Interviewer: The target is an Asp23/Gls24 family envelope stress response protein from Actinomycetes: MTGNPEPAGFGELADRIAQAARDCSGVADLAAGPSGNAGTYLPGRIVRGVVLRDTEVEIHVVARYGPPLPEVAAQVQRAVAPLVPGGAVHVAIDDIVDDTVDDTVDDTATPEPSPRADPG

The starting antibody Fv, numbered sequentially along each chain, is: VH: EVQLVQSGAEVKKPGASVKVSCKASGYIGLFDRMYWVRQAPGQGLEWIGEIFPGTGGTNFNEKFKSRATLTVDTSTSTAYLELSSLRSEDTAVYYCARLDDRDYWGQGTLVTVSS VL: DIQMTQSPSSLSASVGDRVTITCKASQNINKFLAWFQQKPGKAPKGLIRSASTLESGVPSRFSGSGSGTDFTLTISSLQPEDFATYYCQQSNSAPRTFGQGTKVEIK

Predicted complex (target, then binder):
């Protein structure tokens, strides 16, 4: 029986990047990417939407309806760049949501179409 | 398991430079980071900066940014802190560490700056 | 830079006492707060990461709590080997910063 401790240097960094993205006012949540599997895979868990590659970080988010998508992408880039000095930061906006969700009300509102942003 | 082994104690005069080494067993990944922390006698811990071996990128405490250089030799798994223009208040134990997922600290390197 | 303020700066307690140390951040650091123990002449040792996650091999009498700006380290039943200085550190933003330290003395 082996424990699967988090690999050194990746788990906390991925968590910090995800949190920095979530803290952006234009971001509703992290997203799983077009194929549904974008994330940092760790022993016993995944940090969804954060992909660490060589010297690059790819971040997949769901944007809040309202702000222009290039502004949301730029917001995320500014928040994440200090966490990976010298690394490129790519933001993908996978979807847009309207945050008027009510716990007790039927949500029949038709959301606006989901434009894509590639701040790349 | 990671061990961090640092170079030996140094005695320097004001105005000189010092270069402290930190050899890691089991060097890990492009996004593993190496941190440098110091502790003056009787004082608390002070973060100096960090280096990302894969990108070469660094973040510094502003206090040290003009005088500190962080490098890594990936072929030897050795990180270096060079601190220039030394002053008596730079007398401290200097630690290398990895502080992200699991805590690994070097044994410390005493640098004494005296005339 | 995020300032980390610990309280108290020192305390004395008896073996078996519950000890509580607080750490306040000058701005939101989410849960990216670690606690370290340091004994004289030794390198610091990590106790808790991410506010409440106990490091491997650390006795269960140590616990951490908090989020945002206010954090607490608790030693539920102080032991003679817990005589040390304790530091908090935030890792939410660069530069990482430490609290001033809390010296715990056993009466």
């Amino acid at each position: 029986m082996t424990g699967n401790p988090e690999p050194a240097g990746f788990g906390e960094l991925a968590d910090r990047i995800a949190q920095a993205a979530r803290d952006c006012s234009g971001v509703a949540d992290l997203a799983a990417g077009p194929s549904g599997n974008a994330g940092t895979y760790l022993p016993g868990r995944i940090v969804r939407g954060v992909v660490l590659r060589d010297t690059e970080v790819e971040i997949h988010v769901v944007a809040r309806y309202g702000p222009p998508l290039p502004e949301v992408a730029a917001q995320v880039q500014r928040a994440v760049a200090p966490l990976v000095p010298g690394g490129a930061v790519h933001v993908a906006i996978d979807d847009i949501v309207d945050d008027t969700v009510d716990d007790t009300v039927d949500d029949t509102a038709t959301p606006e179409p989901s434009p894509r942003a590639d701040p790349g | 398991e990671v061990q961090l082994v640092q170079s030996g104690a140094e005695v320097k005069k004001p105005g000189a430079s010092v270069k402290v080494s930190c050899k890691a067993s089991g060097y890990i990944g492009l996004f593993d980071r190496m941190y440098w922390v110091r502790q003056a006698p009787g004082q608390g811990l002070e973060w100096i900066g960090e280096i990302f071996p894969g990108t070469g990128g660094t973040n510094f405490n502003e206090k040290f940014k003009s005088r500190a250089t962080l490098t890594v030799d990936t072929s030897t798994s050795t990180a270096y802190l060079e601190l220039s223009s030394l002053r008596s208040e730079d007398t401290a134990v200097y630690y290398c560490a990895r502080l992200d997922d699991r805590d690994y600290w070097g044994q410390g390197t005493l640098v004494t700056v005296s005339s | 830079d995020i300032q980390m303020t610990q309280s108290p700066s020192s305390l004395s307690a008896s073996v078996g006492d519950r000890v509580t140390i607080t750490c306040k951040a000058s701005q939101n650091i989410n849960k990216f707060l670690a606690w370290f123990q340091q004994k004289p002449g030794k390198a610091p040792k990590g106790l808790i990461r991410s506010a409440s996650t106990l490091e491997s091999g650390v006795p269960s009498r140590f616990s951490g709590s908090g989020s945002g700006t206010d954090f607490t380290l608790t030693i539920s039943s102080l032991q003679p080997e817990d005589f040390a200085t304790y530091y908090c550190q935030q890792s939410n933003s660069a530069p990482r910063t430490f609290g001033q330290g809390t010296k715990v003395e056993i009466k």

Designer: Every structure and every change in binding here is computed, not measured.

Interviewer: Is it bad news for binding to put serine in place of heavy Gly29, proline in place of heavy Leu30 and leucine in place of heavy Thr55?

Designer: No, predicted binding rises, and this becomes the working design. Heavy Leu55 gives up threonine's hydrogen bond to the target's Pro85 backbone but adds contact with target Val84 and Gly87, so a larger nonpolar group may suit that loop. Heavy Pro30 still meets target Asp54, and heavy Ser29 grazes target Phe10. Any of the three could contribute.

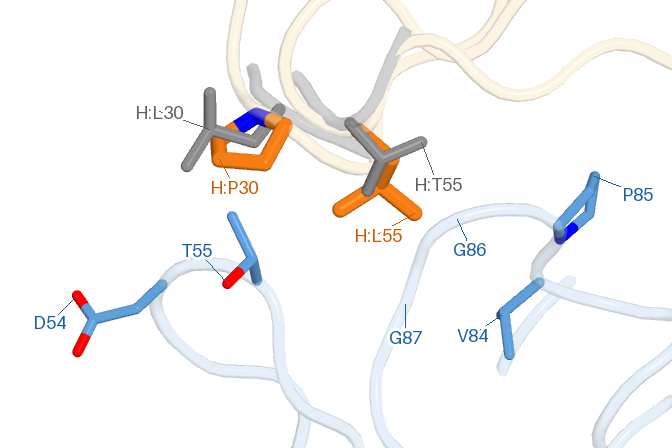
Heavy Leu55 and Pro30 near target Asp54, Thr55 and Val84 to Gly87, with old side chains gray, new ones orange and the target blue. The close-ups each come from a single predicted structure, whose polar contacts are dashed; the description keeps to bonds found in a majority of the models.

Interviewer: How does recognition respond to valines in place of heavy Gly57 and Asn59?

Designer: Predicted recognition suffers badly. Both original CDR-H2 residues lightly touch the target's loop around Pro85. Branched valines might crowd it, but the variant has no reliable pose to show that.

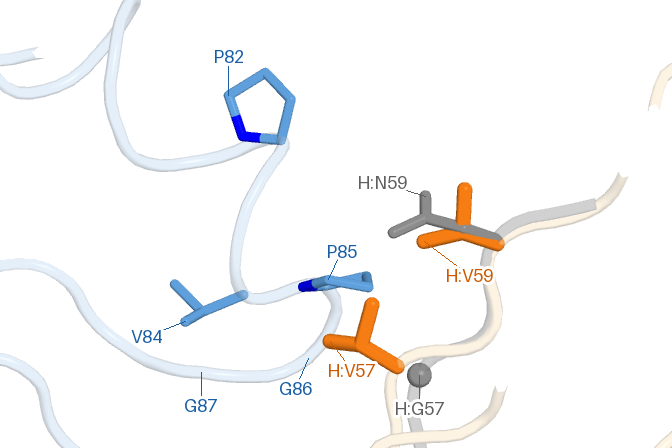
Heavy Val57 and Val59, overlaid on the earlier pose, near target Pro82, Pro85 and Gly86.

Interviewer: Are alanine in place of heavy Phe31 and isoleucine in place of heavy Gly54 harmful or helpful?

Designer: Very harmful in the prediction, with no dependable pose. Heavy Phe31, in CDR-H1, rests against a hydrophobic patch including target Phe10, Leu13, Leu52, Val57 and Val84, which alanine is probably too small to cover. Isoleucine also adds bulk where glycine skims target Thr55.

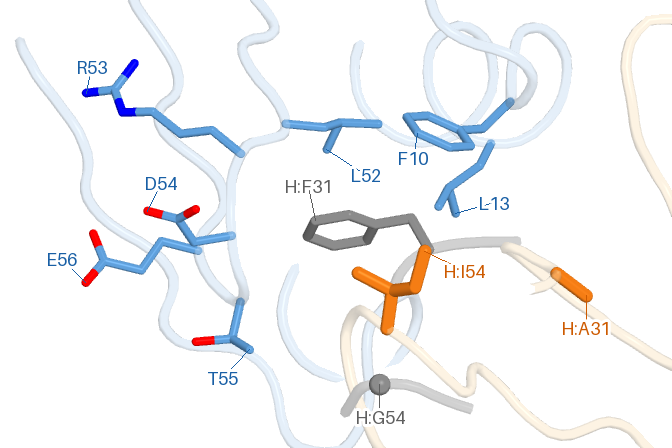
Heavy Ala31 and Ile54, overlaid on the earlier pose, near target Phe10, Leu13, Leu52 and Thr55.

Interviewer: Is threonine in place of heavy Ile28, with alanine in place of heavy Arg33, bad news?

Designer: No, computed binding improves, and both join the working design. Heavy Arg33 forms a salt bridge with target Glu12 and touches target Leu13, but sits near the target's positive Arg16. Alanine drops all of that, and relief from repulsion may outweigh the loss. Heavy Gly57 also gains a backbone hydrogen bond with target Pro85. Heavy position 28 makes no lasting contact either way, though its share is unknown.

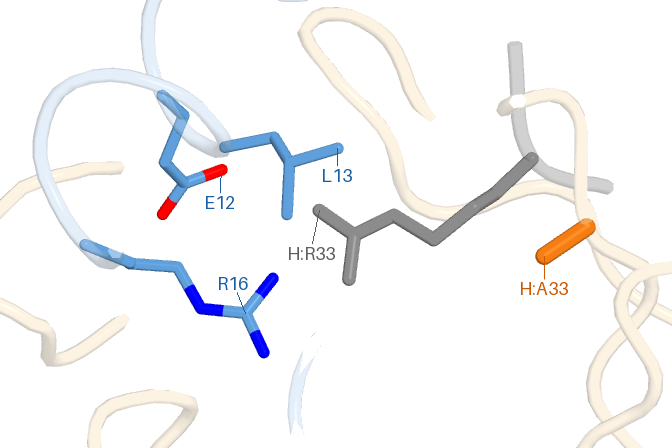
Heavy Ala33 in place of arginine, near target Glu12, Leu13 and Arg16.

Interviewer: Help me understand the effect of leucine in place of heavy Phe31 and lysine in place of light Ser50.

Designer: Predicted recognition looks essentially the same, so the working design stays. Leucine keeps target Leu13 and Leu52 but loses target Phe10, Val57 and Val84. Light Lys50 forms a salt bridge with target Asp15, while light Lys31 loses its own, and the new charge lies near target Arg45. Leucine may be adequate here, or the two replacements may offset each other.

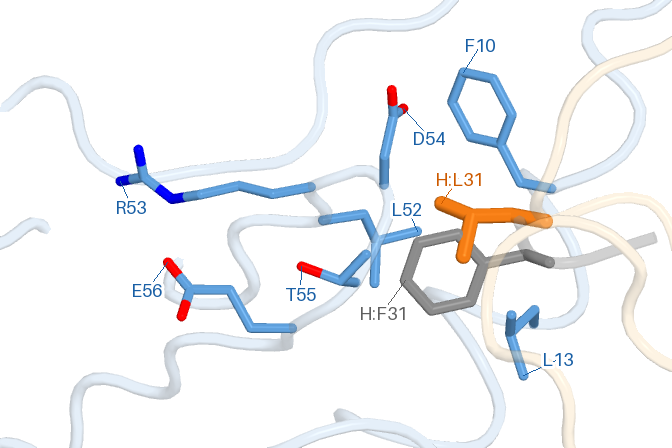
Heavy Leu31 in place of phenylalanine, near target Phe10, Leu13 and Leu52.

Interviewer: Harmful or helpful: leucine in place of heavy Asn59, isoleucine in place of heavy Asp101 and tyrosine in place of light Phe32?

Designer: Strongly harmful, by prediction, and no trustworthy pose emerges. Heavy Asp101, in CDR-H3, hydrogen-bonds to the backbone of target Phe10, Gly11 and Glu12, and heavy Asn59 to that of target Pro82. Nonpolar side chains cannot make such bonds. Light Phe32 lies against the target's helix at Asp15, Arg16 and Gln19, and the added hydroxyl's effect can't be separated out.

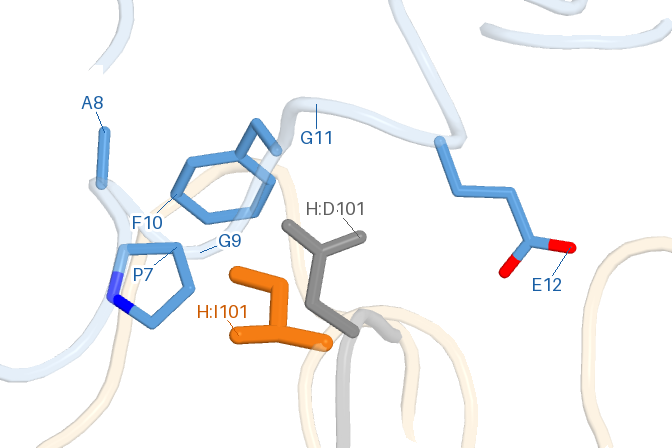
Heavy Ile101, overlaid on the earlier pose, near target Pro7 to Glu12.

Interviewer: Is it bad news to have histidine in place of heavy Pro30, threonine in place of heavy Gly54 and lysine in place of heavy Asp101?

Designer: Yes, predicted binding falls sharply. Heavy His30 gains a hydrogen bond to the target's Asp54 backbone, and heavy Thr54 makes no lasting contact. Heavy Lys101 only brushes target Gly9, losing aspartate's backbone bonds. Aspartate's negative charge likely suits the exposed backbone NH groups at the start of the target's helix, despite target Glu12 nearby.

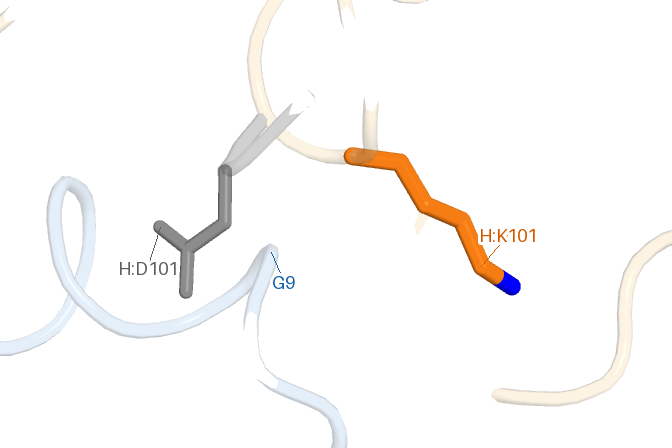
Heavy Lys101 near target Gly9, with the earlier binder overlaid on the new pose.

Interviewer: What happens to recognition with isoleucine in place of heavy Ser29 and glycine in place of heavy Asp101?

Designer: It is predicted to suffer severely, with no credible pose. Glycine removes the carboxylate that suits the target's backbone and may loosen CDR-H3. Isoleucine could also crowd target Phe10, which heavy Ser29 now rests against.

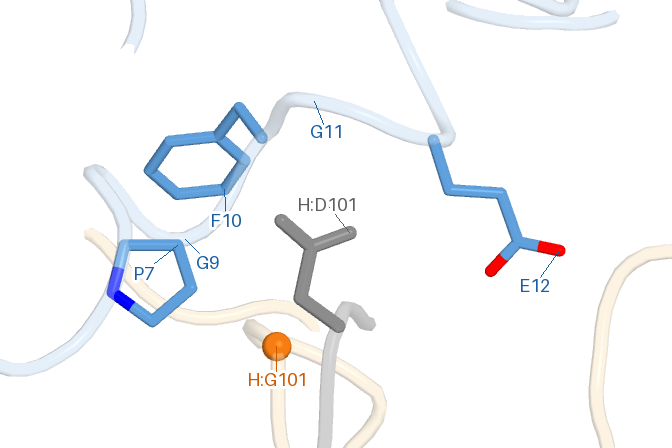
Heavy Gly101, overlaid on the earlier pose, near target Pro7 and Gly9 to Glu12.

Interviewer: Do tyrosine in place of heavy Thr28, valine in place of heavy Leu99 and serine in place of light Pro95 harm or help the complex?

Designer: They help, as modelled, and all three enter the working design. None holds a steady contact with the target, and heavy Leu99 only grazes target Glu12 beforehand, so direct contacts don't explain it. The loops may settle differently, since heavy Asp32 and Asp100 gain contact with target Gly9, and heavy Phe52 with target Leu13.

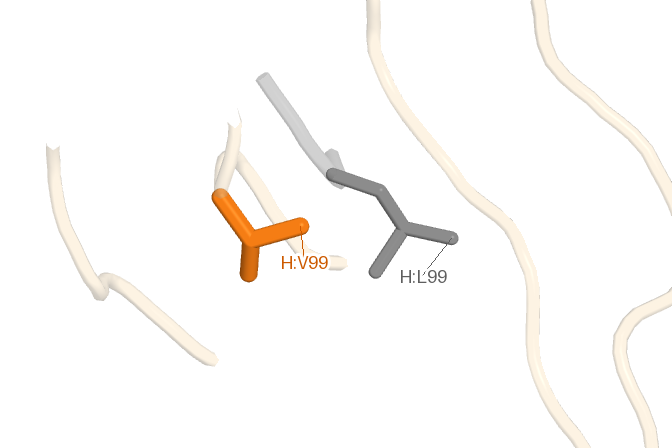
Heavy Val99 in place of leucine, with no target residue close enough to be drawn.

Interviewer: Is there bad news in asparagine in place of heavy Asp101, glutamine in place of light Lys31 and methionine in place of light Ser91?

Designer: Yes, computed binding drops. Heavy Asp101 now bonds to the backbone of target Ala8, Gly9 and Gly11, whereas asparagine merely rests on target Phe10, hinting that the charge matters. Light Met91 keeps the backbone bond to target Arg16 but trades serine's hydrogen bond with target Glu12 for packing, which could also cost something. Light Gln31 just grazes target Gln19.

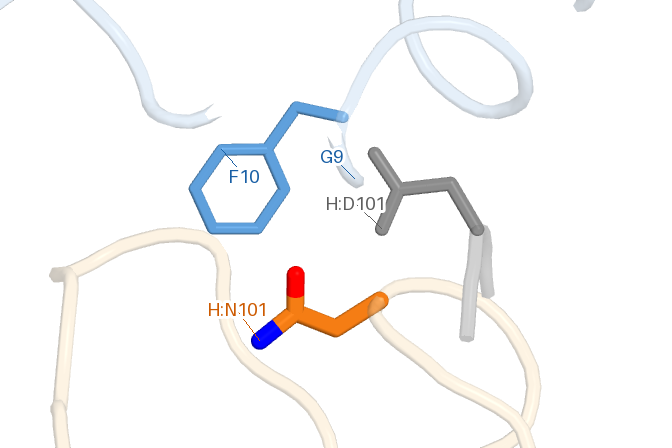
Heavy Asn101 near target Gly9 and Phe10, with the earlier binder overlaid on the new pose.

Interviewer: How well is the target recognised with tyrosines in place of heavy Asp32 and Phe52?

Designer: Less well, the prediction says. Heavy Tyr32 adds contact with target Phe10. Heavy Tyr52 bonds to the target's Leu83 backbone and keeps target Pro85, but leaves target Leu13. Heavy Asp100 also loses its bond to target Gly11, so the new contacts may come at the expense of more useful ones.

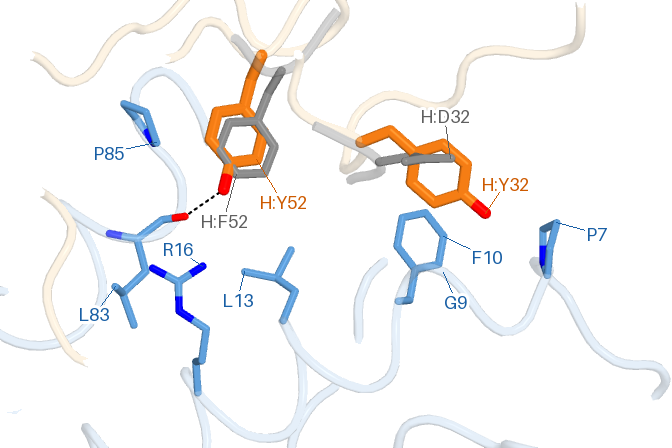
Heavy Tyr32 and Tyr52 near target Gly9, Phe10, Leu13, Leu83 and Pro85.

Interviewer: Are methionine in place of heavy Gly57, tyrosine in place of heavy Asp100 and asparagine in place of heavy Arg102 harmful or helpful?

Designer: Predicted to be very harmful, and the pose moves. Heavy Asp100 hydrogen-bonds to the target's backbone from Phe10 through Leu13, apparently capping the helix, while tyrosine only lies against that region. Heavy Met57 touches target Thr55 and Val84 but loses the bond to target Pro85, and heavy Asn102 loses target Pro7. Heavy Phe31 also leaves target Phe10 and Leu13.

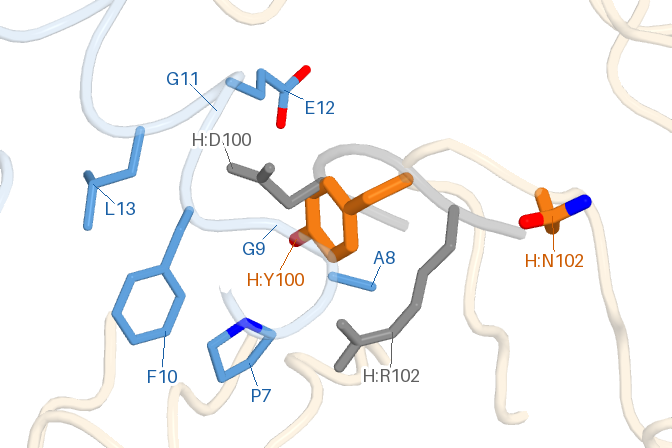
Heavy Tyr100 and Asn102 near target Pro7 to Leu13.

Interviewer: Is it bad news to put isoleucine in place of heavy Phe31, threonine in place of light Ser91 and leucine in place of light Ser93?

Designer: Yes, modelled binding falls steeply and the binder shifts. Heavy Ile31 has no lasting hold on the hydrophobic patch. Leucine keeps part of it in the earlier variant, so shape may matter as well as greasiness. The CDR-L3 replacements could contribute too: light Thr91 loses the hydrogen bond to target Glu12, while light Leu93 adds contact with target Ala20.

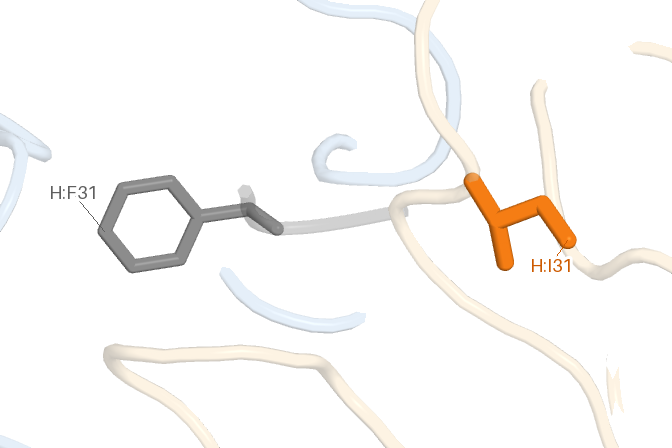
Heavy Ile31, with the earlier binder overlaid on the new pose and no target residue close enough to be drawn.

Interviewer: How is recognition affected by glycine in place of heavy Phe52 and leucines in place of heavy Asn59 and Asp101?

Designer: It is predicted to deteriorate greatly, leaving no reliable pose. Glycine removes the ring touching target Leu13 and Pro85, and the leucines remove two polar side chains that face the target's backbone. Any of these losses might be enough.

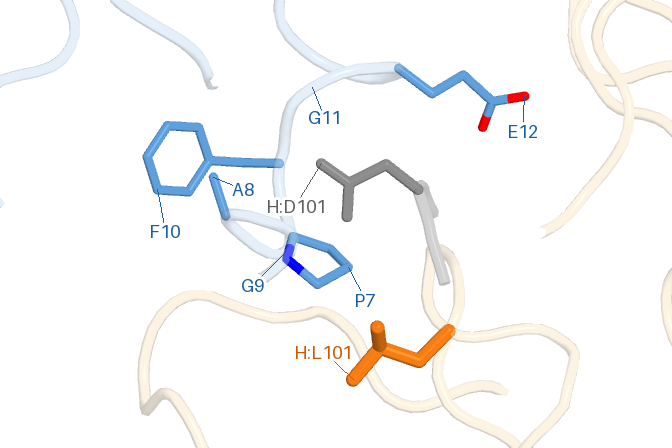
Heavy Leu101, overlaid on the earlier pose, near target Pro7 to Glu12.

Interviewer: Harmful or helpful: glutamate in place of heavy Tyr35, and aspartates in place of heavy Leu55 and Gly57?

Designer: Very harmful, as computed, with no convincing pose. The aspartates would face the target's uncharged loop from Val84 to Gly87, probably a poor exchange for leucine's packing and glycine's close approach. Heavy Tyr35 has no steady target contact, but a charge there might disturb the antibody itself.

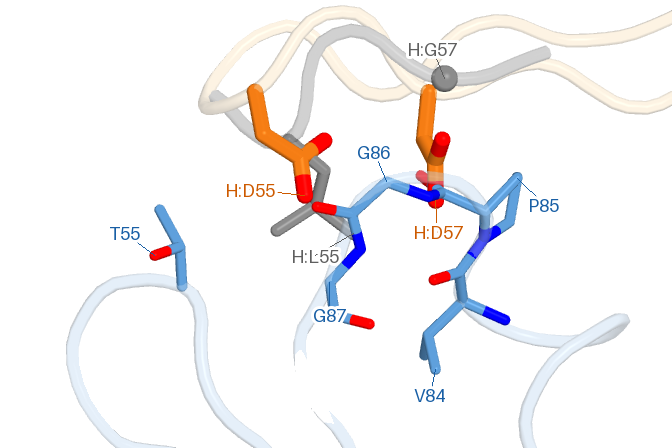
Heavy Asp55 and Asp57, overlaid on the earlier pose, near target Thr55 and Val84 to Gly87.

Interviewer: Which design comes out best overall?

Designer: The one carrying heavy Tyr28, Ser29, Pro30, Ala33, Leu55 and Val99, plus light Ser95. Its predicted binding is far better than the start's, with a confidently modelled interface: VH: EVQLVQSGAEVKKPGASVKVSCKASGYYSPFDAMYWVRQAPGQGLEWIGEIFPGLGGTNFNEKFKSRATLTVDTSTSTAYLELSSLRSEDTAVYYCARVDDRDYWGQGTLVTVSS VL: DIQMTQSPSSLSASVGDRVTITCKASQNINKFLAWFQQKPGKAPKGLIRSASTLESGVPSRFSGSGSGTDFTLTISSLQPEDFATYYCQQSNSASRTFGQGTKVEIK

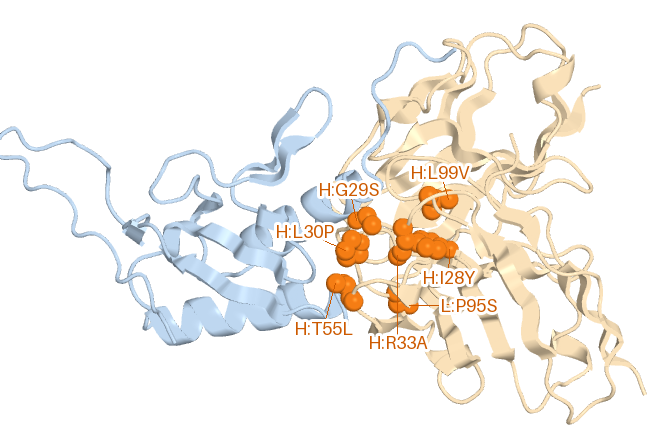
The final complex, with the target pale blue, the binder pale orange and side chains that differ from the start as orange spheres.

Interviewer: What does this target want from a binder?

Designer: The predictions favor aspartates at heavy 100 and 101, bonding to the target's backbone from Ala8 to Leu13. They favor phenylalanine at heavy 31 for the hydrophobic patch, with leucine possibly tolerated. Around the target's Pro85 loop, they favor heavy Phe52 and Leu55 for packing, Gly57 for a close backbone approach and Asn59 for hydrogen bonding. Along the target's helix, the favored design keeps light Phe32 for packing and light Ser91 bonded to target Glu12, with small, neutral heavy Ala33 instead of arginine near target Arg16.

Most of these lessons are inferred from combined replacements. With that caution, the predictions argue against replacing either CDR-H3 aspartate, putting alanine or isoleucine at heavy 31, enlarging heavy Gly54 or Gly57, making heavy 59 nonpolar, or bringing acidic side chains to the target's Pro85 loop.